The open face of a β-sheet poses a mixed chemical problem: a partner must cover its aromatic and aliphatic side chains while accommodating the charges around them. Here the sheet belonged to a transcription regulator AsnC/Lrp ligand binding domain-containing protein from Nitrososphaerota, and the partner was a 70-residue minibinder. All structures and outcomes were computed, and none was confirmed by experiment.

Target sequence: MIPIGFMFIECVEGSQDELLQRIKEIPGVAYAYKLDKTYNLVVKIESDSVEKFTLAIAQIRKSGNLLNTDTMVGFKS

Starting binder: MTFKELFRRVRARLLAKPSDPGAPRVEISLEPLGERYRFRIVPTGDGRPLRDEFEADKGNALADLAWRHQ

Predicted starting complex, target first:
Amino acid sequence: MIPIGFMFIECVEGSQDELLQRIKEIPGVAYAYKLDKTYNLVVKIESDSVEKFTLAIAQIRKSGNLLNTDTMVGFKS
Amino acid sequence: MTFKELFRRVRARLLAKPSDPGAPRVEISLEPLGERYRFRIVPTGDGRPLRDEFEADKGNALADLAWRHQ
């Protein structure tokens, strides 16, 4: 059972690039991209355990300059 | 918040702002598919076209659980 998540982020205007680079370094982040939408970033998180998955989400949320996050989660067999 | 409410919120927020013409960085679709939801994310911004998709069961509360484990 492999948890997979997509975190959609609204961030402080102007912080998109700095935040994106910091998030890419967090273990469990498979990729991240800027969006031209109400959300400013999308981040894919994939880990080999729910514990590591939860830690990755927590590390992203501690990055600063986040205004709002919405995370869609599922499993891969 | 239930998974259905979260799905609707995310989809609505993805659709609410029109993209600038000619320069989308990521194409995203969230579609209901029978008993599941299908997420498709196609990044195009850095010359690496990647089609990524997965399916999640309706009523899946793992997003809520991941939040609570913080």
């Amino acid at each position: 059972m492999i948890p997979i998540g997509f975190m959609f982020i609204e961030c402080v205007e102007g912080s998109q690039d700095e935040l994106l680079q910091r998030i890419k370094e967090i273990p469990g982040v498979a990729y991240a991209y800027k969006l031209d939408k109400t959300y400013n970033l999308v981040v894919k998180i994939e880990s080999d355990s729910v514990e590591k998955f939860t830690l990755a989400i927590a590390q992203i949320r501690k990055s600063g300059n986040l205004l709002n996050t919405d995370t869609m989660v599922g499993f891969k067999s | 918040m239930t998974f259905k409410e979260l799905f609707r919120r995310v989809r609505a927020r993805l659709l609410a702002k029109p993209s600038d013409p000619g320069a989308p960085r990521v194409e995203i679709s969230l579609e209901p598919l029978g008993e599941r939801y299908r997420f498709r994310i196609v990044p195009t911004g850095d010359g690496r076209p990647l089609r990524d998709e997965f399916e999640a069961d309706k009523g899946n509360a793992l997003a809520d659980l991941a939040w609570r484990h913080q």

The binder's first helix lay across target Phe8, Tyr39, Asp70 and Met72. Its strands covered target Phe6, Tyr31 and Tyr33, and its second helix reached target Val73 and Arg61. Below, residues are the binder's unless assigned to the target.

The first candidate changed Lys17 to Tyr, in a loop where the lysine grazed target Lys37. Binding was expected to decrease relative to the start. The variant could not be placed reliably, leaving the cause unclear.

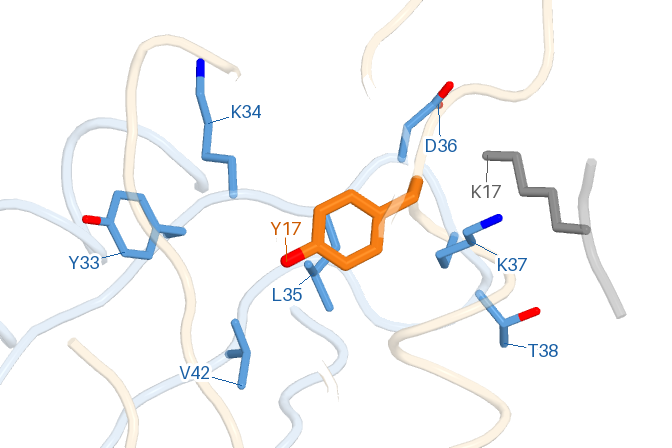
Lys17 to Tyr on the earlier pose, with the old side chain gray, the new one orange and target residues, including Asp36 and Lys37, blue. Throughout, dashed lines are the polar contacts of just the one model drawn; the text follows the consensus of the predictions, so the two can differ.

The next combined Lys17 to Met with Asp20 to Ser, at loop positions that brushed target Lys37 and Asp36, respectively. Predicted affinity was lower than that of the start. No dependable structure emerged, and neither change could be blamed alone.

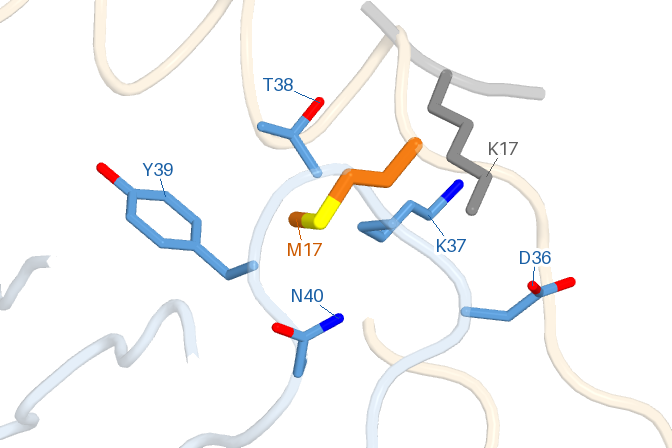
Lys17 to Met on the earlier pose, near target Asp36, Lys37 and Thr38.

Lys17 to His exchanged the same lysine, at the fringe of target Lys37, for an imidazole. Modelled binding was reduced, and the starting design remained the current lead. The placement was again uncertain, though the loop may accommodate a ring less easily than a flexible chain.

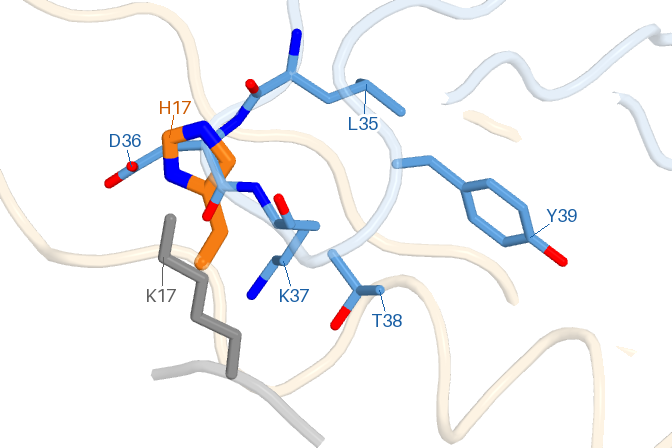
Lys17 to His on the earlier pose, near target Asp36, Lys37 and Tyr39.

Another candidate paired Asp20 to Ala, beside target Asp36, with Trp67 to Leu, in the second helix, where the indole had rested on target Arg61. The predicted outcome was a large gain, and this became the current lead. Both new residues made only glancing contact, but Val10 reached target Tyr39, Lys17 target Asp36 and Ile41 target Phe8. Relief of repulsion between the aspartates was plausible, although neither change was tested alone.

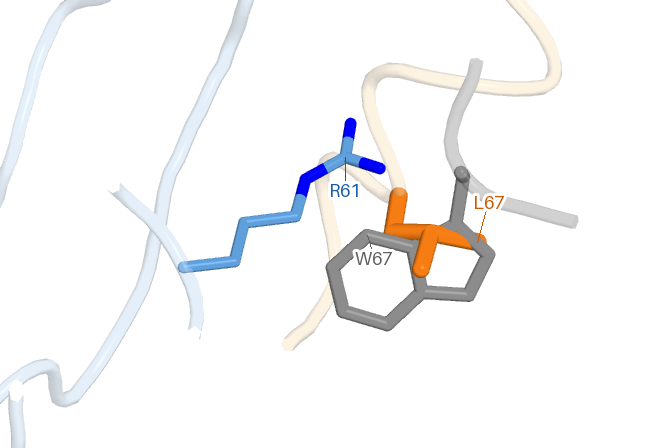
Trp67 to Leu beside target Arg61, with the old binder laid onto the new pose.

Val26 to Ile enlarged a first-strand residue lying against target Leu35. Computed affinity held steady, and the change was not kept. Isoleucine met the same leucine, its extra carbon apparently adding little.

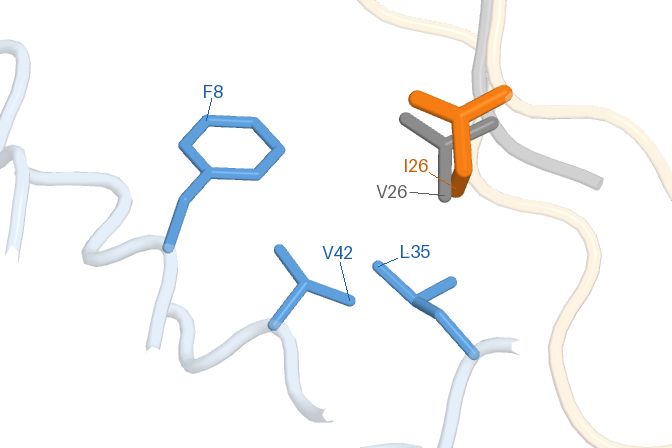
Val26 to Ile among target Phe8, Leu35 and Val42.

Val10 to Phe came with Ala56 to Leu. The first-helix valine nestled among target Phe8, Tyr39, Asp70 and Met72, while the third-strand alanine skimmed target Val73 and Gly74. Binding was expected to fall far below that of the current lead. No reliable pose resulted; crowding at either position was a possible cause.

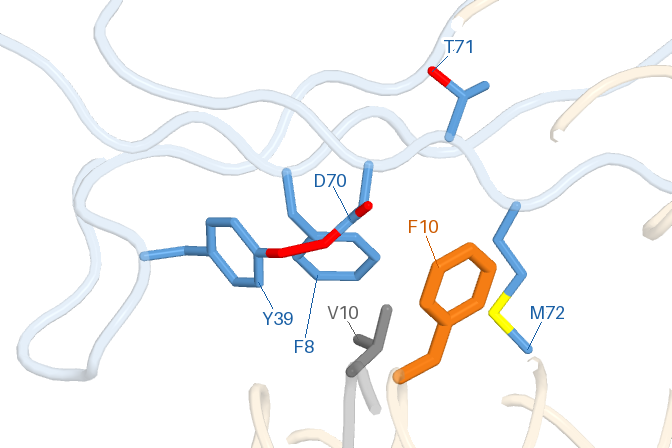
Val10 to Phe among target Phe8, Tyr39, Asp70 and Met72.

Phe7 to Asp replaced a first-helix ring resting on target Met72, and His69 to Asn accompanied it at a loop position without a stable partner. Predicted affinity was far lower. The complex could not be modelled with confidence, but a carboxylate would presumably be a poor neighbour for nonpolar methionine.

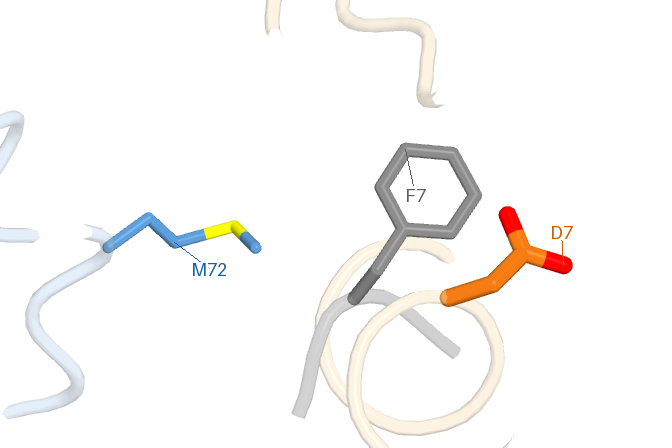
Phe7 to Asp on the earlier pose, beside target Met72.

His69 to Ser altered only that unengaged loop residue. Modelled binding was maintained, and the current lead stood. Serine touched target Thr54, and backbone hydrogen bonds appeared elsewhere, evidently without net benefit.

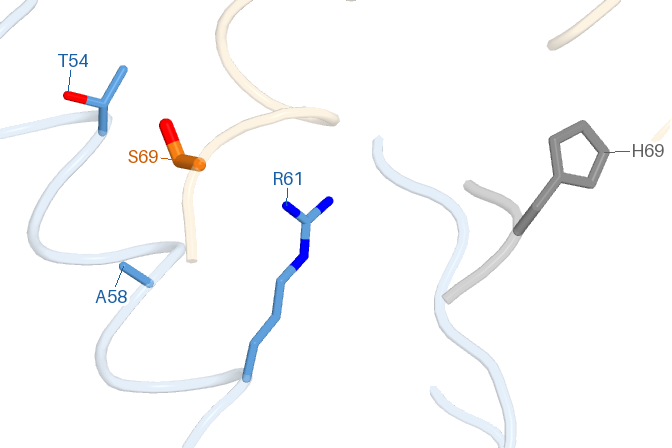
His69 to Ser near target Thr54, Ala58 and Arg61, with the old binder laid onto the new pose.

Arg9 to Asn replaced a first-helix residue that formed a salt bridge with target Asp70. The computed result was a large loss. Asparagine found no lasting partner, and Leu6 also parted from that aspartate. A short, neutral amide probably lacked both the reach and the charge to hold it.

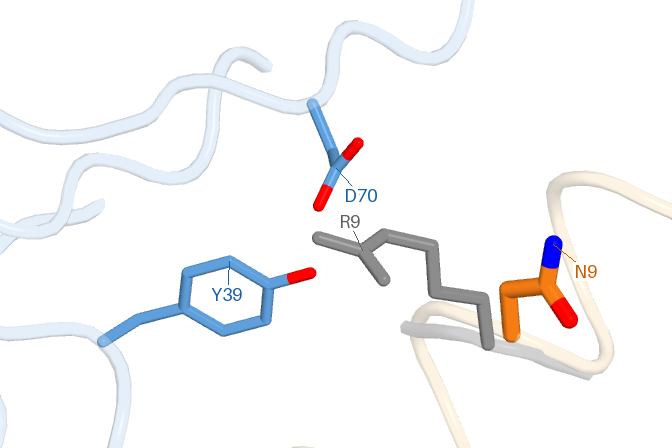
Arg9 to Asn near target Tyr39 and Asp70.

Glu55 to Pro fell in the third strand, where the glutamate's main chain hydrogen-bonded to that of target Phe75. Predicted affinity went down sharply, with no trustworthy pose. Proline has no amide hydrogen and distorts strands, so it likely disrupted this pairing.

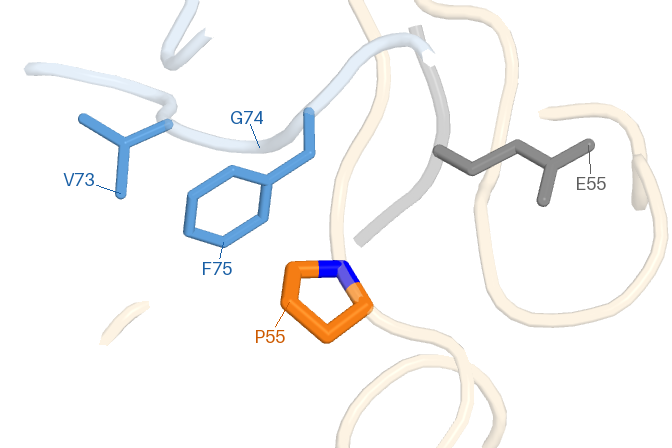
Glu55 to Pro on the earlier pose, alongside target Val73, Gly74 and Phe75.

Lys17 to Ala shortened the loop lysine, which by now lay against target Asp36 and Lys37 and made a backbone hydrogen bond to the latter. Binding was expected to increase, and this candidate became the current lead. Alanine only brushed target Lys37, but Ser19 gained a hydrogen bond to target Asp36, Pro24 met target Leu35, and Arg13 formed a salt bridge with target Asp70. A small, neutral residue may have let the loop settle as the bulkier replacements, tried in the starting design, had not.

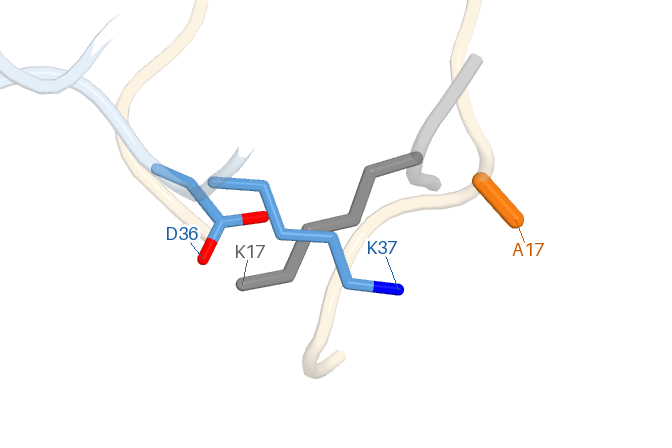
Lys17 to Ala beside target Asp36 and Lys37.

Pro43 to Val changed a second-strand residue that had no consistent contact in the current lead. Predicted affinity was higher, and the change was carried forward. Valine lay against target Tyr31 and Tyr33, and Val26 reached target Phe8, although Ser19 released target Asp36. Its branched, nonpolar side chain probably suited both the strand and the aromatic patch.

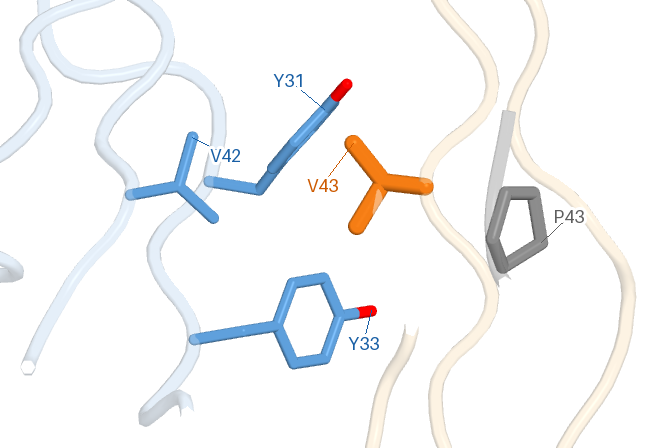
Pro43 to Val near target Tyr31, Tyr33 and Val42.

Phe7 to Leu and Arg13 to Leu came together in the first helix. The phenylalanine touched target Met72, while the arginine paired with target Glu10, lay along target Thr38 and Tyr39, and hydrogen-bonded to that tyrosine. Modelled binding was greatly reduced. Without a credible pose or separate tests, loss of arginine's polar contacts remained only a likely explanation.

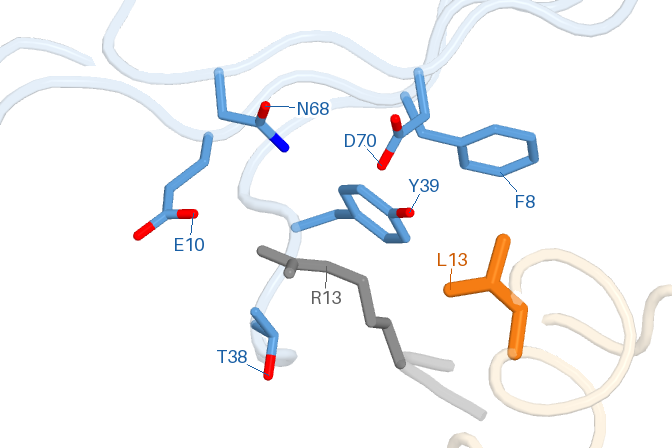
Arg13 to Leu on the earlier pose, near target Glu10, Thr38 and Tyr39.

Leu14 to Pro replaced a first-helix residue that covered target Phe8 and Tyr39 and made a backbone hydrogen bond to target Lys37. The predicted outcome was a heavy loss. Proline held no stable contact, the binder shifted, and Phe7, Arg9 and Val10 lost contacts too, suggesting a distorted helix.

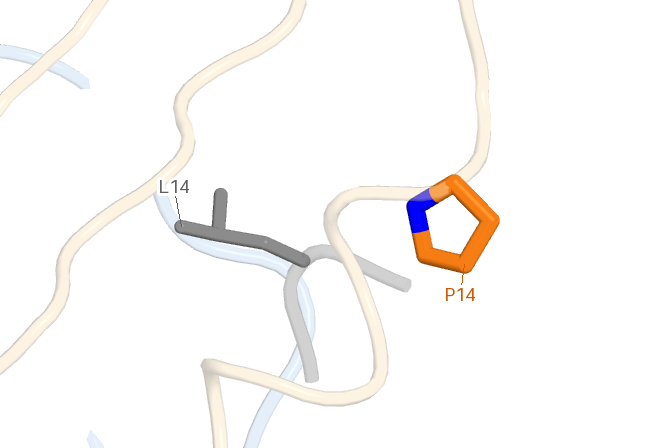
Leu14 to Pro, with the old binder laid onto the new pose.

Leu6 to Arg introduced a charge where the first helix met target Asp70 and Met72. Computed affinity held level, and leucine was retained. Arginine formed a salt bridge with the aspartate and still touched the methionine, but contacts lost elsewhere may have offset any benefit.

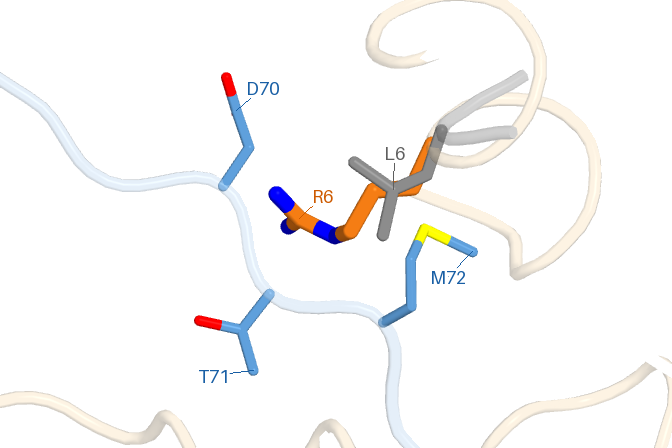
Leu6 to Arg beside target Asp70, Thr71 and Met72.

Phe7 to Tyr added a hydroxyl to the ring over target Met72. Binding was expected to stay level with the current lead, which was kept. Tyrosine preserved the contact, suggesting that either ring served.

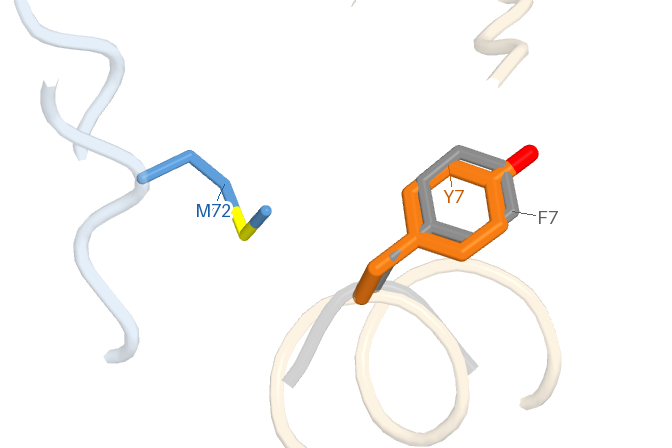
Phe7 to Tyr beside target Met72.

Arg13 to Ile replaced the partner of target Glu10, Thr38 and Tyr39, while Leu67 to Tyr enlarged a residue just within reach of target Arg61. Predicted affinity was much lower. The binder shifted, isoleucine kept only nonpolar contact with target Tyr39, and Tyr67 remained peripheral. Suspicion again fell on the missing arginine, although its removal was never isolated.

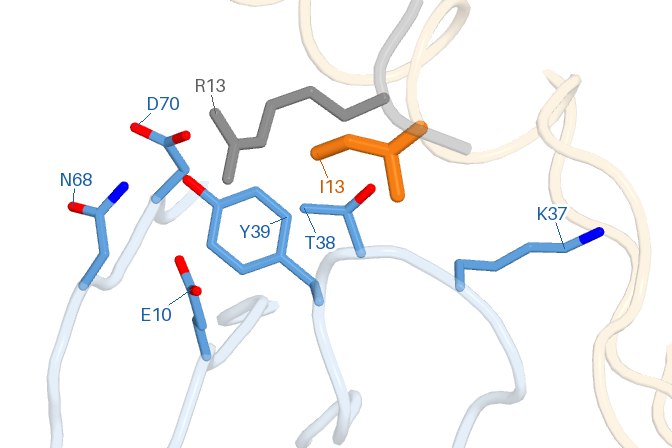
Arg13 to Ile near target Glu10, Thr38 and Tyr39.

Pro24 to Leu was combined with Leu50 to Phe. The loop proline grazed target Lys34, Leu35 and Asp36, and the third-strand leucine spanned target Tyr31 and Tyr33. Modelled binding was reduced. Leu24 reached target Tyr33, but Phe50 kept only target Tyr31, which Val43 lost, and Asp52 no longer lay against target Lys44. The larger ring may have displaced its neighbours.

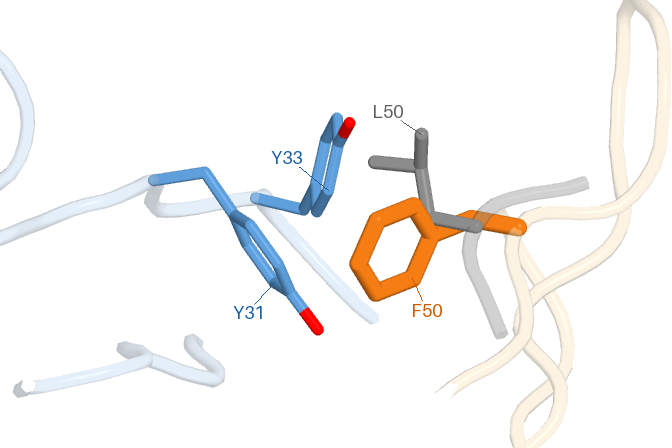
Leu50 to Phe beside target Tyr31 and Tyr33.

Leu50 to Trp changed only the leucine over those two target tyrosines. Against the current lead, the computed outcome was a loss. The indole met target Phe6 and Tyr31, but that tyrosine lost its contact with Val43 and its hydrogen bond with Asp52, which again pointed to crowding.

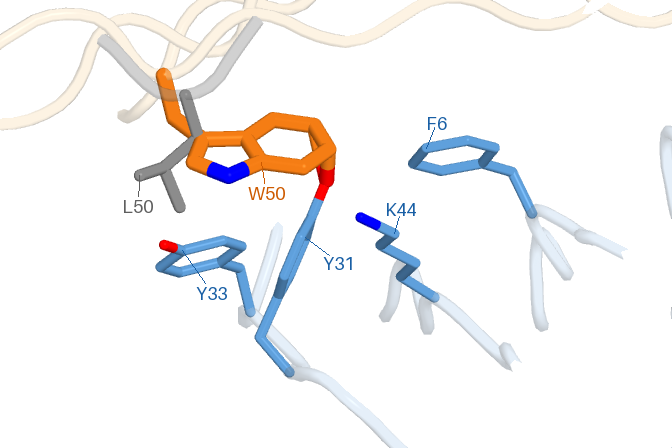
Leu50 to Trp among target Phe6, Tyr31, Tyr33 and Lys44.

The best design of the series carried Lys17 to Ala, Asp20 to Ala, Pro43 to Val and Trp67 to Leu. It was predicted to bind far better than the start, through a confidently modelled interface.

Final binder: MTFKELFRRVRARLLAAPSAPGAPRVEISLEPLGERYRFRIVVTGDGRPLRDEFEADKGNALADLALRHQ

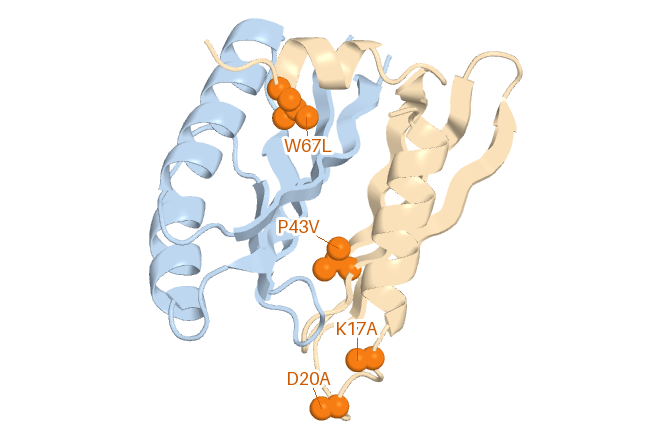
The final complex, with the target pale blue, the binder pale orange and side chains that differ from the start as orange spheres.

The predictions favored a close-fitting nonpolar centre bordered by complementary charges. On the first helix, that meant an aromatic ring at position 7 over target Met72, compact Val10 and Leu14 against target Phe8 and Tyr39, and long, cationic Arg9 and probably Arg13 for target Asp70 and Glu10. On the strands, it meant modest aliphatic side chains at positions 26, 43 and 50, the last two facing target Tyr31 and Tyr33, and a backbone at position 55 free to pair with target Phe75. Asp52, bridging target Lys44 and Lys76, and Phe54, covering target Ile4 and Phe6, also featured in the modelled interface but were never varied.

Small, neutral loop residues were favored beside target Asp36 and Lys37, while positions 6 and 69 tolerated the single changes tried. The predictions disfavored proline at positions 14 and 55, rings at positions 17 and 50, and every candidate that gave up Arg9 or Arg13.